The target is a YlxQ family RNA-binding protein from Bacillales, possibly a single domain of it: MKVGREKWISLLGLAARARELVSGEELVINDIRRKNVYLVLISADASAATAKKIQDKCQHYDIPYKVGADRFVLGSAIGKAERVVIGVKSKGFAGKISDLMDQ

The starting binder is a nanobody (VHH) of 118 residues: QVQLVESGGGLVRPGGSLRLSCAASGSISGLFLMGWYRQAPGKQRELVARIFDKGTTEYADSVKGRFTISRDNAKNAVYLQMNSLKPEDTAVYYCNALLLTETGEEYWGQGTQVTVSS

This is the structural model for those sequences.
């Protein structure tokens, strides 16, 4: 098992329990515009249209994004059936999640 | 497998200060953050302050400028310096720790009472 892969998913679940996440395309876009998120996660199976829309918003507002897992893994980690887009509202969680994903 | 031991609560007058301590012991490998939450009667537990393994701090808006969180890595302890206390700060304060293991683990202390009263 590669170090870091499952840890960032576990950490995502901890961030959800800490109420430091926002999820769903519309709500995440609203928080991107307000600069109320420090990292945006996009499932690897997002449609090309959704991925481009979110990535363009992140770039416009200077918010980093990462692509990983699929919608069912992301959803399950945060207590939902599926999620394509998740925003991280805590700088400390965001930094660690990003670092673990880069491993 | 992790024990969190809080201390430092008590009764103070408005404008006073208290310092809370919390030490973590046991199987603490992977300790990612420690912090303080508080719960007043009839309210949900809310974040007060937290400090991450790399030293980043986060505070609730209601305590910014009055409370300071710090850590002692050698003792695996965190401290909450509470200045300019207000009656609204009255609550049970709980130490919280998150360990970044493969499953992710969360631990809570039993809480310490802080009462700010004239």

Residues are numbered sequentially along each chain, not by an antibody scheme. The site on the target combines helical residues, including Leu11, Leu14, Phe93 and Lys96, with loop residues such as Arg19, Glu20 and Ser90. All structures and outcomes here are computed rather than measured, and only experiments could confirm these computational predictions.

In the starting model, the binder's CDR1 places Phe32 against the target's Leu11, Phe93 and Lys96, and Leu33 against Phe93. From CDR2, Phe52 lies on the target's Gly92 and Phe93, while Arg50, Asp53 and Lys54 form salt bridges with its Glu20, Lys96 and Asp99, respectively. The binder's Glu58 hydrogen-bonds to the target's 90–92 segment. In CDR3, Leu98 and Leu100 add nonpolar packing.

Each mutant is built from, and compared with, the best design so far, called the incumbent.

## Mutant 1: position 52

Changing phenylalanine 52 to valine in CDR2 gives a mutant that ranks far worse. The original ring rests on the target's Gly92 and Phe93, whereas the mutant cannot be placed on the target with confidence. Glycine has no side chain and leaves its backbone open to a flat ring, and valine is probably too short to cover that surface.

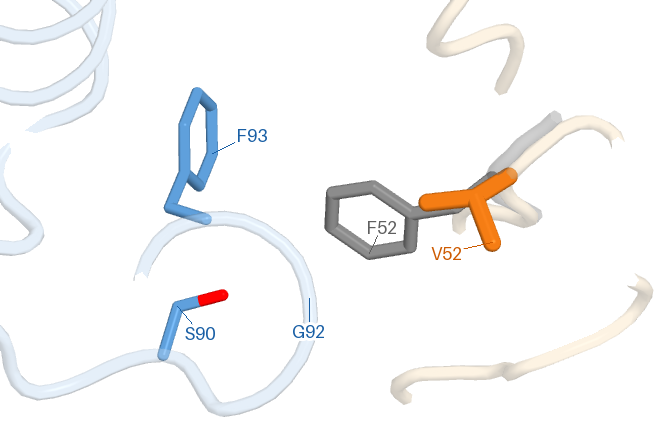
Phenylalanine 52 to valine, with the mutant laid onto the earlier pose near the target's Ser90, Gly92 and Phe93; in close-ups the old side chain is gray, the new one orange and the target's residues blue. Throughout, dashed lines are the polar contacts of just the one model drawn; the discussion ignores those that don't recur across predictions.

## Mutant 2: position 105

In CDR3, glutamate 105 to tyrosine is predicted to destabilize the complex severely. The glutamate only grazes the target's Leu14, yet with tyrosine no reliable pose emerges. So faint a contact does not explain the loss, and the starting design stays.

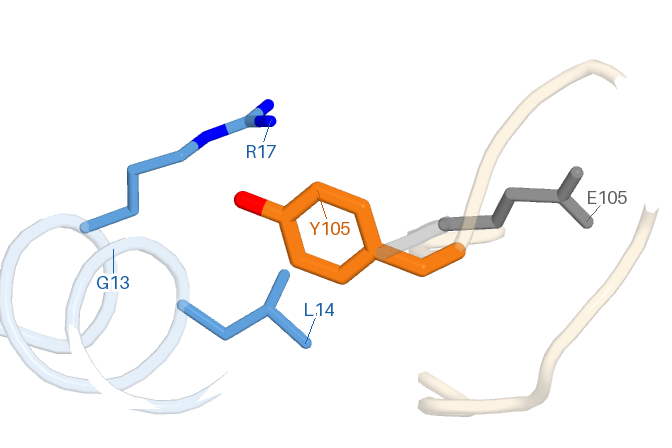
Glutamate 105 to tyrosine, with the mutant laid onto the earlier pose beside the target's Gly13, Leu14 and Arg17.

## Mutant 3: position 32

With phenylalanine 32 to tryptophan in CDR1, the design ranks about the same. The larger ring keeps the packing on the target's Leu11, Phe93 and Lys96 and extends to Gly92, but the binder's Asp53 loses its salt bridge to Lys96. There seems to be room for a bigger aromatic, with no net benefit, and Phe32 is retained.

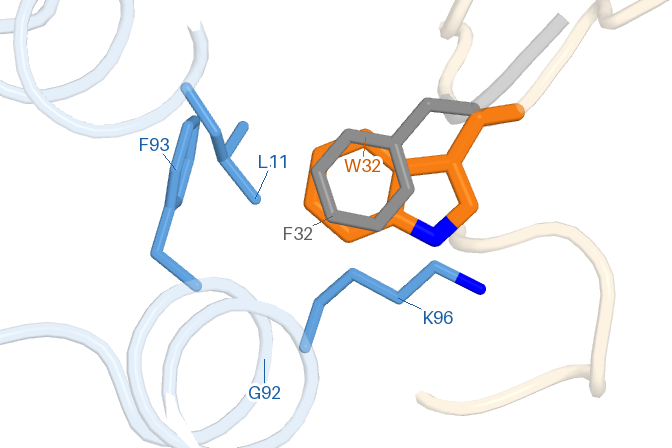
Phenylalanine 32 to tryptophan among the target's Leu11, Gly92, Phe93 and Lys96.

## Mutant 4: positions 102 and 103

Two CDR3 mutations, glutamate 102 to glutamine and threonine 103 to glutamate, together rank better. Residue 102 keeps its backbone hydrogen bond to the target's Ser10, and residue 103 still only brushes that serine. The binder's Asp53 loses its bridge to the target's Lys96.

These contacts do not account for the gain. In effect a negative charge moves one step along the loop, but neither mutation can be credited alone. Both are carried forward in the new incumbent.

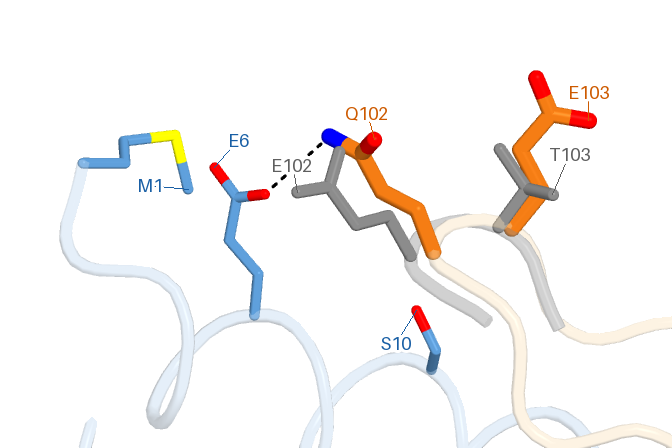
Glutamate 102 to glutamine and threonine 103 to glutamate, with the target's Met1, Glu6 and Ser10.

## Mutant 5: position 32

Mutating phenylalanine 32 to isoleucine is expected to make a much weaker binder. The nanobody adopts a different pose, in which residue 32 still meets the target's Phe93 but no longer Leu11 or Lys96. Since tryptophan is tolerated, the position probably needs the breadth of a ring as well as hydrophobicity.

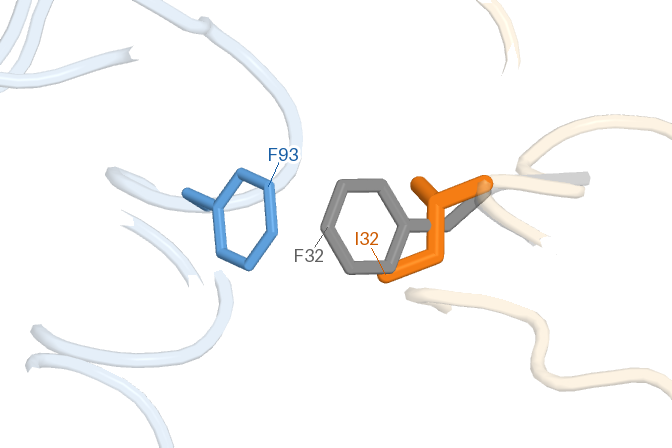
Phenylalanine 32 to isoleucine by the target's Phe93, with the old binder laid onto the new pose.

## Mutant 6: position 52

Phenylalanine 52 to valine, now on the incumbent carrying Gln102 and Glu103, again ranks far worse. This time there is a pose to inspect: valine touches the target's Gly92 but falls short of Phe93. That supports the idea that the ring's reach matters.

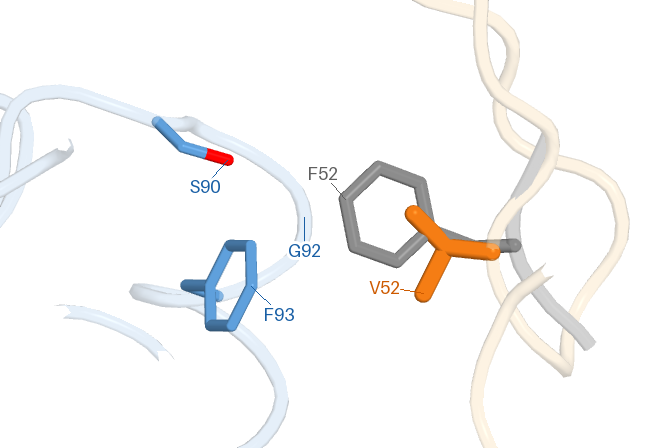
Phenylalanine 52 to valine alongside the target's Ser90, Gly92 and Phe93.

## Mutant 7: position 100

The CDR3 mutation leucine 100 to isoleucine is predicted to stabilize the complex. Leucine packs against the target's Leu11 and Lys96; isoleucine keeps both and adds Lys7 and the target's own Leu100. The salt bridge from the binder's Asp53 to Lys96 also returns.

The two side chains are isomers, so the gain probably comes from shape. Branching nearer the backbone seems to fit better among the target's leucines and the nonpolar stems of its lysines. Ile100 joins the incumbent.

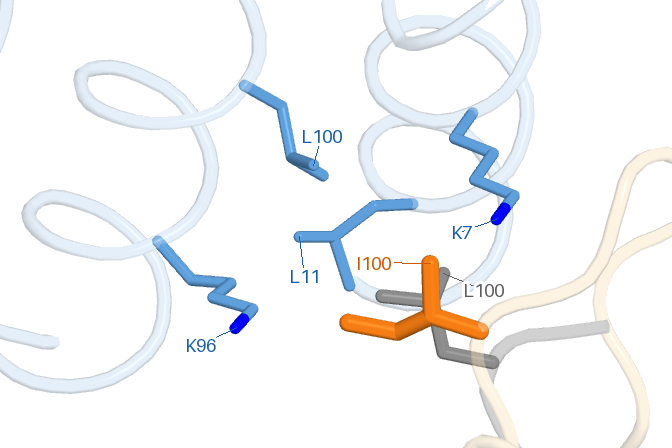
The binder's leucine 100 to isoleucine among the target's Lys7, Leu11, Lys96 and Leu100.

## Mutant 8: position 58

When CDR2 takes glutamate 58 to glutamine, the design ranks far worse. Glutamate sits near the target's Glu20, so removing its charge might look helpful. However, it also hydrogen-bonds to the target's Ser90 and the backbone of Lys91 and Gly92, whereas glutamine merely skims Glu20 and Ser90. A carboxylate accepts hydrogen bonds through both oxygens, which probably outweighs the repulsion.

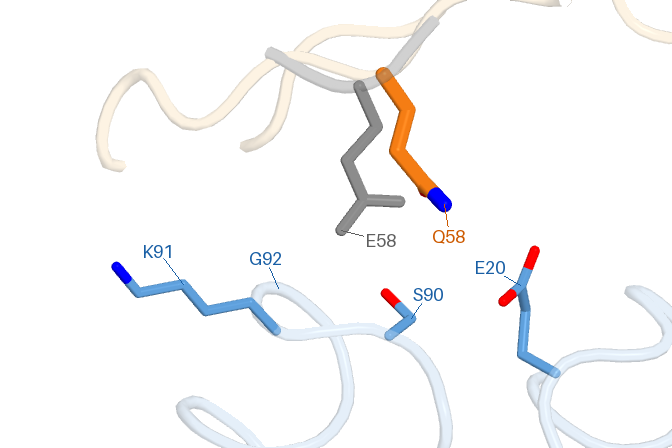
Glutamate 58 to glutamine near the target's Glu20, Ser90, Lys91 and Gly92.

## Mutant 9: positions 54 and 104

Combining lysine 54 to histidine in CDR2 with glycine 104 to serine in CDR3 is expected to give a far weaker binder. Histidine, shorter and mostly neutral, gives up the salt bridge to the target's Asp99 and only grazes Gly92. Serine packs more closely than glycine on the target's Ser10 and Leu14, and the binder's Thr101 gains a backbone hydrogen bond to Lys7.

Meanwhile, the binder's Asp53 and Ile100 lose the target's Lys96 and Lys7, respectively. The broken salt bridges are a plausible cause, but the blame cannot be divided between the mutations.

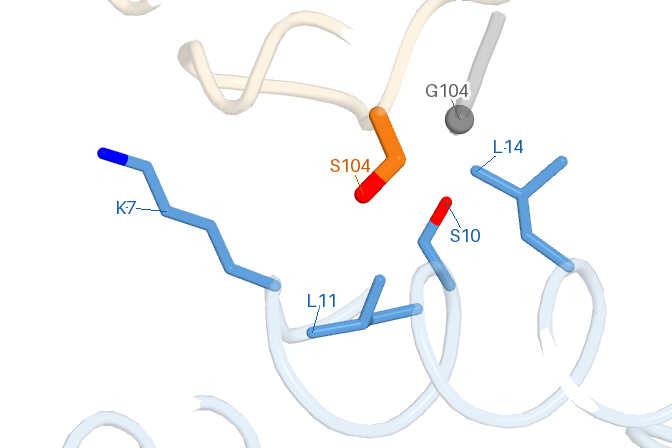
Glycine 104 to serine, with the target's Lys7, Ser10, Leu11 and Leu14.

## Mutant 10: position 105

Glutamate 105 to asparagine ranks worse. Both side chains make only glancing contact with the target's Leu14, so the contacts offer no explanation. Tyrosine and asparagine each remove a negative charge, which hints that the charge helps near this basic part of the target or supports the loop's shape.

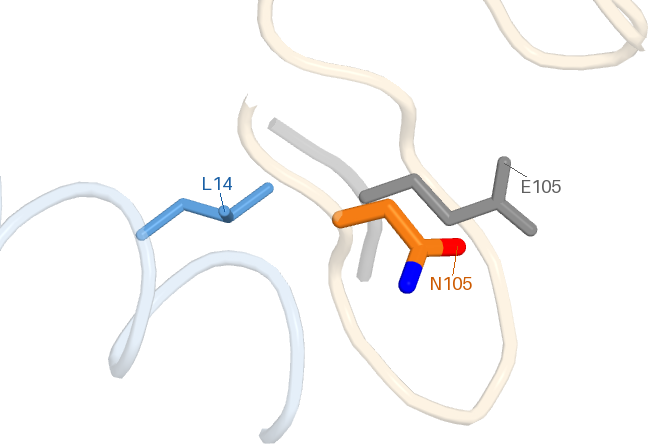
Glutamate 105 to asparagine next to the target's Leu14.

## Mutant 11: position 33

Enlarging a CDR1 residue, leucine 33 to phenylalanine, is predicted to destabilize the complex greatly. Either side chain packs on the target's Phe93, and the binder's Glu58 even gains packing on Ser90. But the binder's Ile100 loses the target's Lys7 and Leu100, suggesting that the extra bulk disturbs the fit of CDR3.

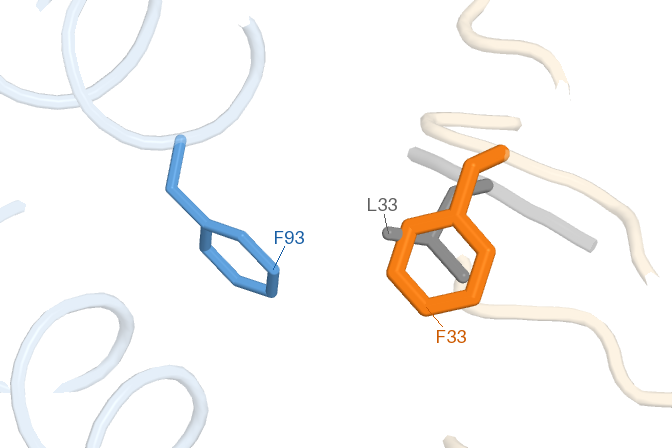
Leucine 33 to phenylalanine against the target's Phe93.

## Mutant 12: position 52

A mutant with phenylalanine 52 to glutamate ranks far worse. In place of the ring's packing on the target's Gly92 and Phe93, there is no dependable pose at all. Like valine, glutamate lacks the flat aromatic face, and it would probably pay a further cost for burying a charge.

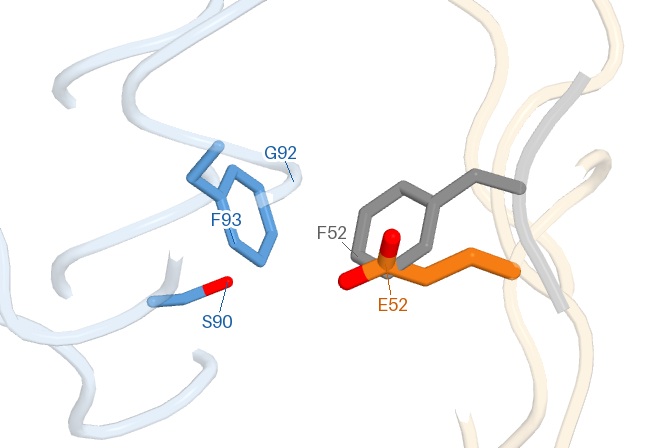
Phenylalanine 52 to glutamate, shown with the target's Ser90, Gly92 and Phe93.

## Mutant 13: position 106

Glutamate 106 to methionine, in CDR3, is expected to yield a stronger binder. The glutamate forms a salt bridge with the target's Arg17, while methionine packs against both Arg17 and Leu14. An exposed salt bridge often contributes little because water competes for both charges, so covering leucine and the arginine's nonpolar stem may be worth more. This mutant becomes the incumbent.

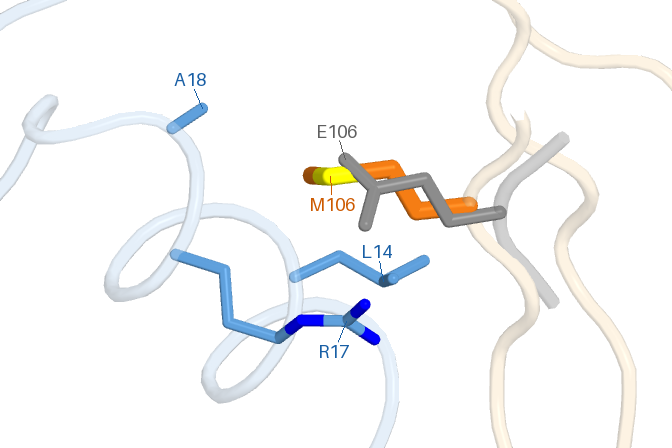
Glutamate 106 to methionine beside the target's Leu14, Arg17 and Ala18.

## Mutant 14: position 104

With glycine 104 to glutamate, the design ranks far worse. Glycine lies lightly against the target's Ser10 and Leu14, but glutamate finds no lasting partner, and the binder's Ile100 loses the target's Lys7 and Leu100. The same Lys7 contact disappears in the mutant containing Ser104, so CDR3 may depend on glycine's small size or backbone freedom.

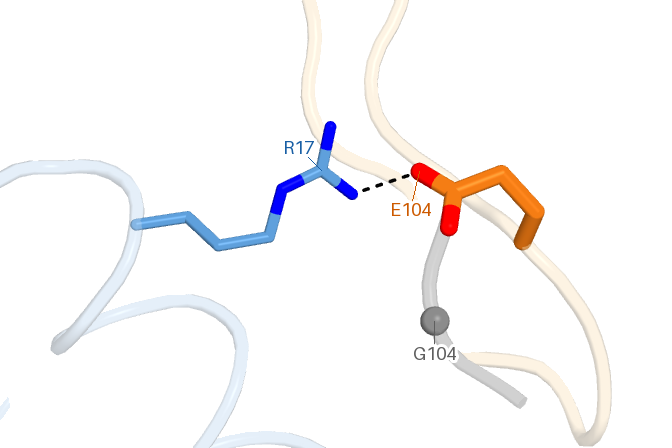
Glycine 104 to glutamate with the target's Arg17, the old binder laid onto the new pose.

## Mutant 15: position 58

Glutamate 58 to glutamine, repeated now that Met106 is present, is predicted to destabilize the complex sharply. The pose shifts, and glutamine hydrogen-bonds to the target's Asp70 instead of the 90–92 segment. The salt bridges from the binder's Asp53 and Lys54 both break, and its Ile100 leaves the target's Leu100. Glu58 thus appears to help hold the whole nanobody in register.

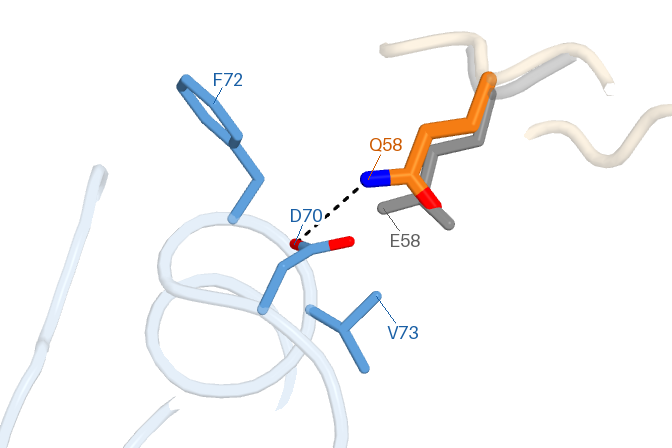
Glutamate 58 to glutamine near the target's Asp70, Phe72 and Val73, with the old binder laid onto the new pose.

## Mutant 16: position 98

Leucine 98 to methionine in CDR3 leaves the ranking essentially unchanged. Both residues pack on the target's Leu14 and Phe93, so a flexible nonpolar side chain of similar size seems to do the same job. The incumbent keeps Leu98.

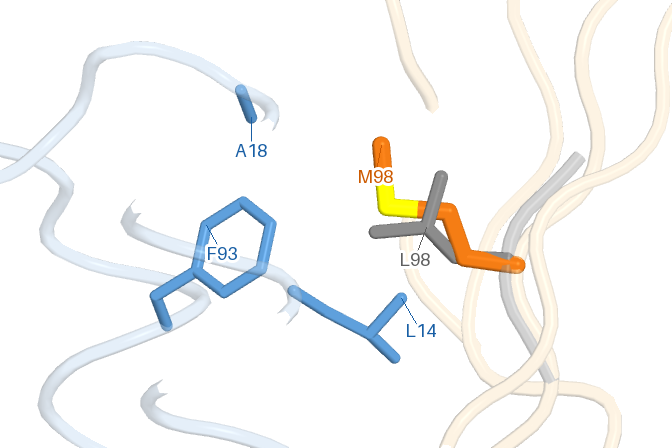
Leucine 98 to methionine with the target's Leu14, Ala18 and Phe93.

## Mutant 17: positions 52 and 100

Pairing phenylalanine 52 to tyrosine with isoleucine 100 to aspartate is expected to make a much weaker binder. The original residues pack on the target's Gly92 and Phe93 and on the patch around Leu11, respectively, and the mutant has no trustworthy pose. A charge in that nonpolar patch is the more obvious suspect, but tyrosine is not tested alone and cannot be cleared.

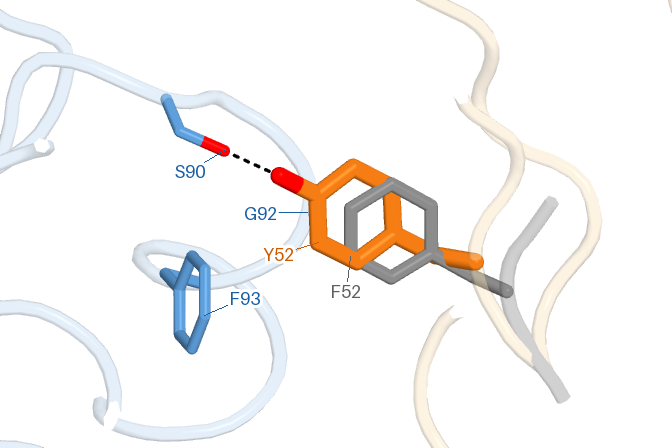
Phenylalanine 52 to tyrosine, shown with the target's Ser90, Gly92 and Phe93.

## Mutant 18: position 98

Changing leucine 98 to aspartate ranks far worse. Leucine covers the target's Leu14 and Phe93, while the mutant yields no convincing arrangement of the complex. Those nonpolar neighbors probably cannot compensate a carboxylate for the water it would shed, a problem methionine does not have.

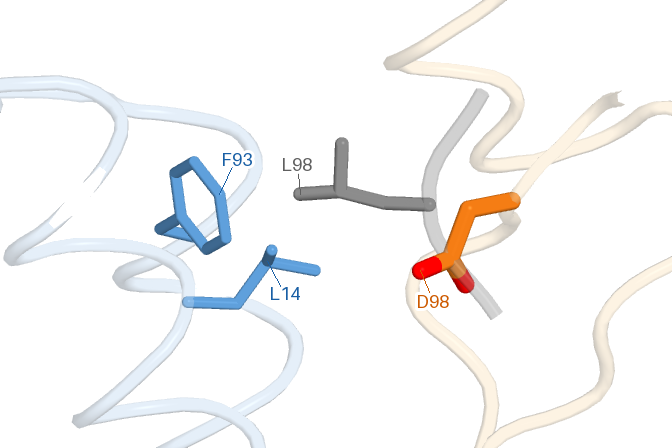
Leucine 98 to aspartate with the target's Leu14 and Phe93.

## Mutant 19: positions 32 and 98

Together, phenylalanine 32 to leucine and leucine 98 to glycine are predicted to destabilize the complex. Residue 32 keeps only the target's Lys96, and glycine scarcely reaches Leu14, so both leave Phe93. The binder's Gly104 gains a backbone hydrogen bond to the target's Arg17, but Met106 loses that arginine and Ile100 loses the target's Lys96 and Leu100. Thinner packing is the likely cause, though each mutation's share is unknown.

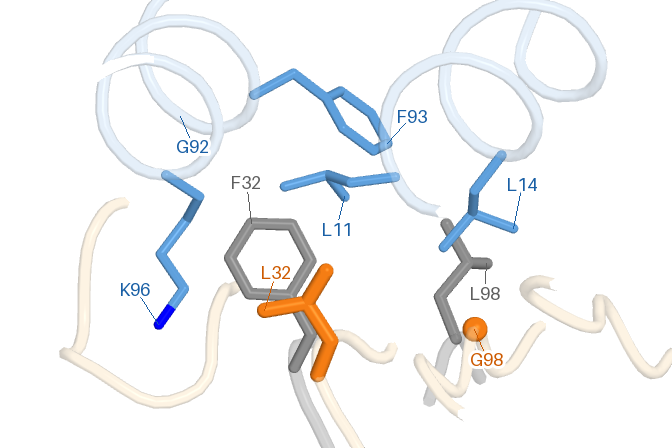
Phenylalanine 32 to leucine and leucine 98 to glycine, with the target's Leu11, Leu14, Gly92, Phe93 and Lys96.

## The resulting design

The best design overall is mutant 13: QVQLVESGGGLVRPGGSLRLSCAASGSISGLFLMGWYRQAPGKQRELVARIFDKGTTEYADSVKGRFTISRDNAKNAVYLQMNSLKPEDTAVYYCNALLITQEGEMYWGQGTQVTVSS

It carries Ile100, Gln102, Glu103 and Met106, all in CDR3, and ranks far better than the start. In its confidently predicted interface, Gln102 packs on the target's Arg5, and framework residues Gln44 and Arg45 hydrogen-bond to the target's Arg19.

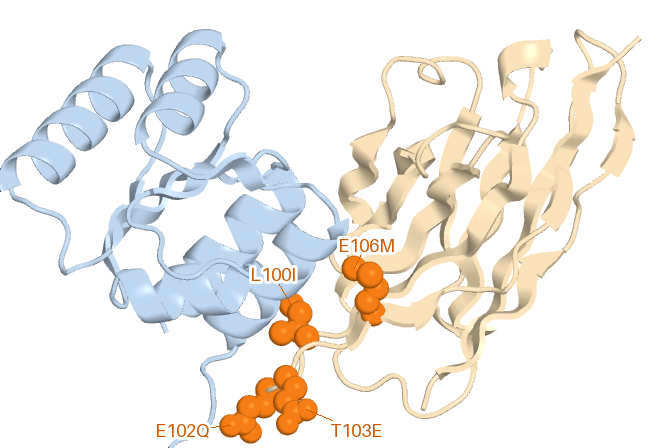
The whole final complex, with the target pale blue, the binder pale orange and the side chains that differ from the start as orange spheres.

## What this target wants from a binder

The predictions favor well-fitted nonpolar cover over the target's Leu11, Leu14 and Phe93. On the binder, that means an aromatic ring at 32, phenylalanine at 52, leucine at 33, and leucine or methionine at 98. Isoleucine at 100 and methionine at 106 extend the packing toward the target's Lys7, Leu100 and Arg17.

Around this core, the models favor glutamate at binder position 58 for the target's 90–92 segment. The best design also keeps Arg50, Asp53 and Lys54 opposite the target's Glu20, Lys96 and Asp99, although none is tested alone. Gly104 and Glu105 are preferred despite their slight contacts, and Gln102 and Glu103 are supported only as a pair.

The predictions argue against replacing the rings at 32 and 52 with smaller side chains, adding a ring at 33, placing acidic residues in the nonpolar core, or neutralizing Glu58.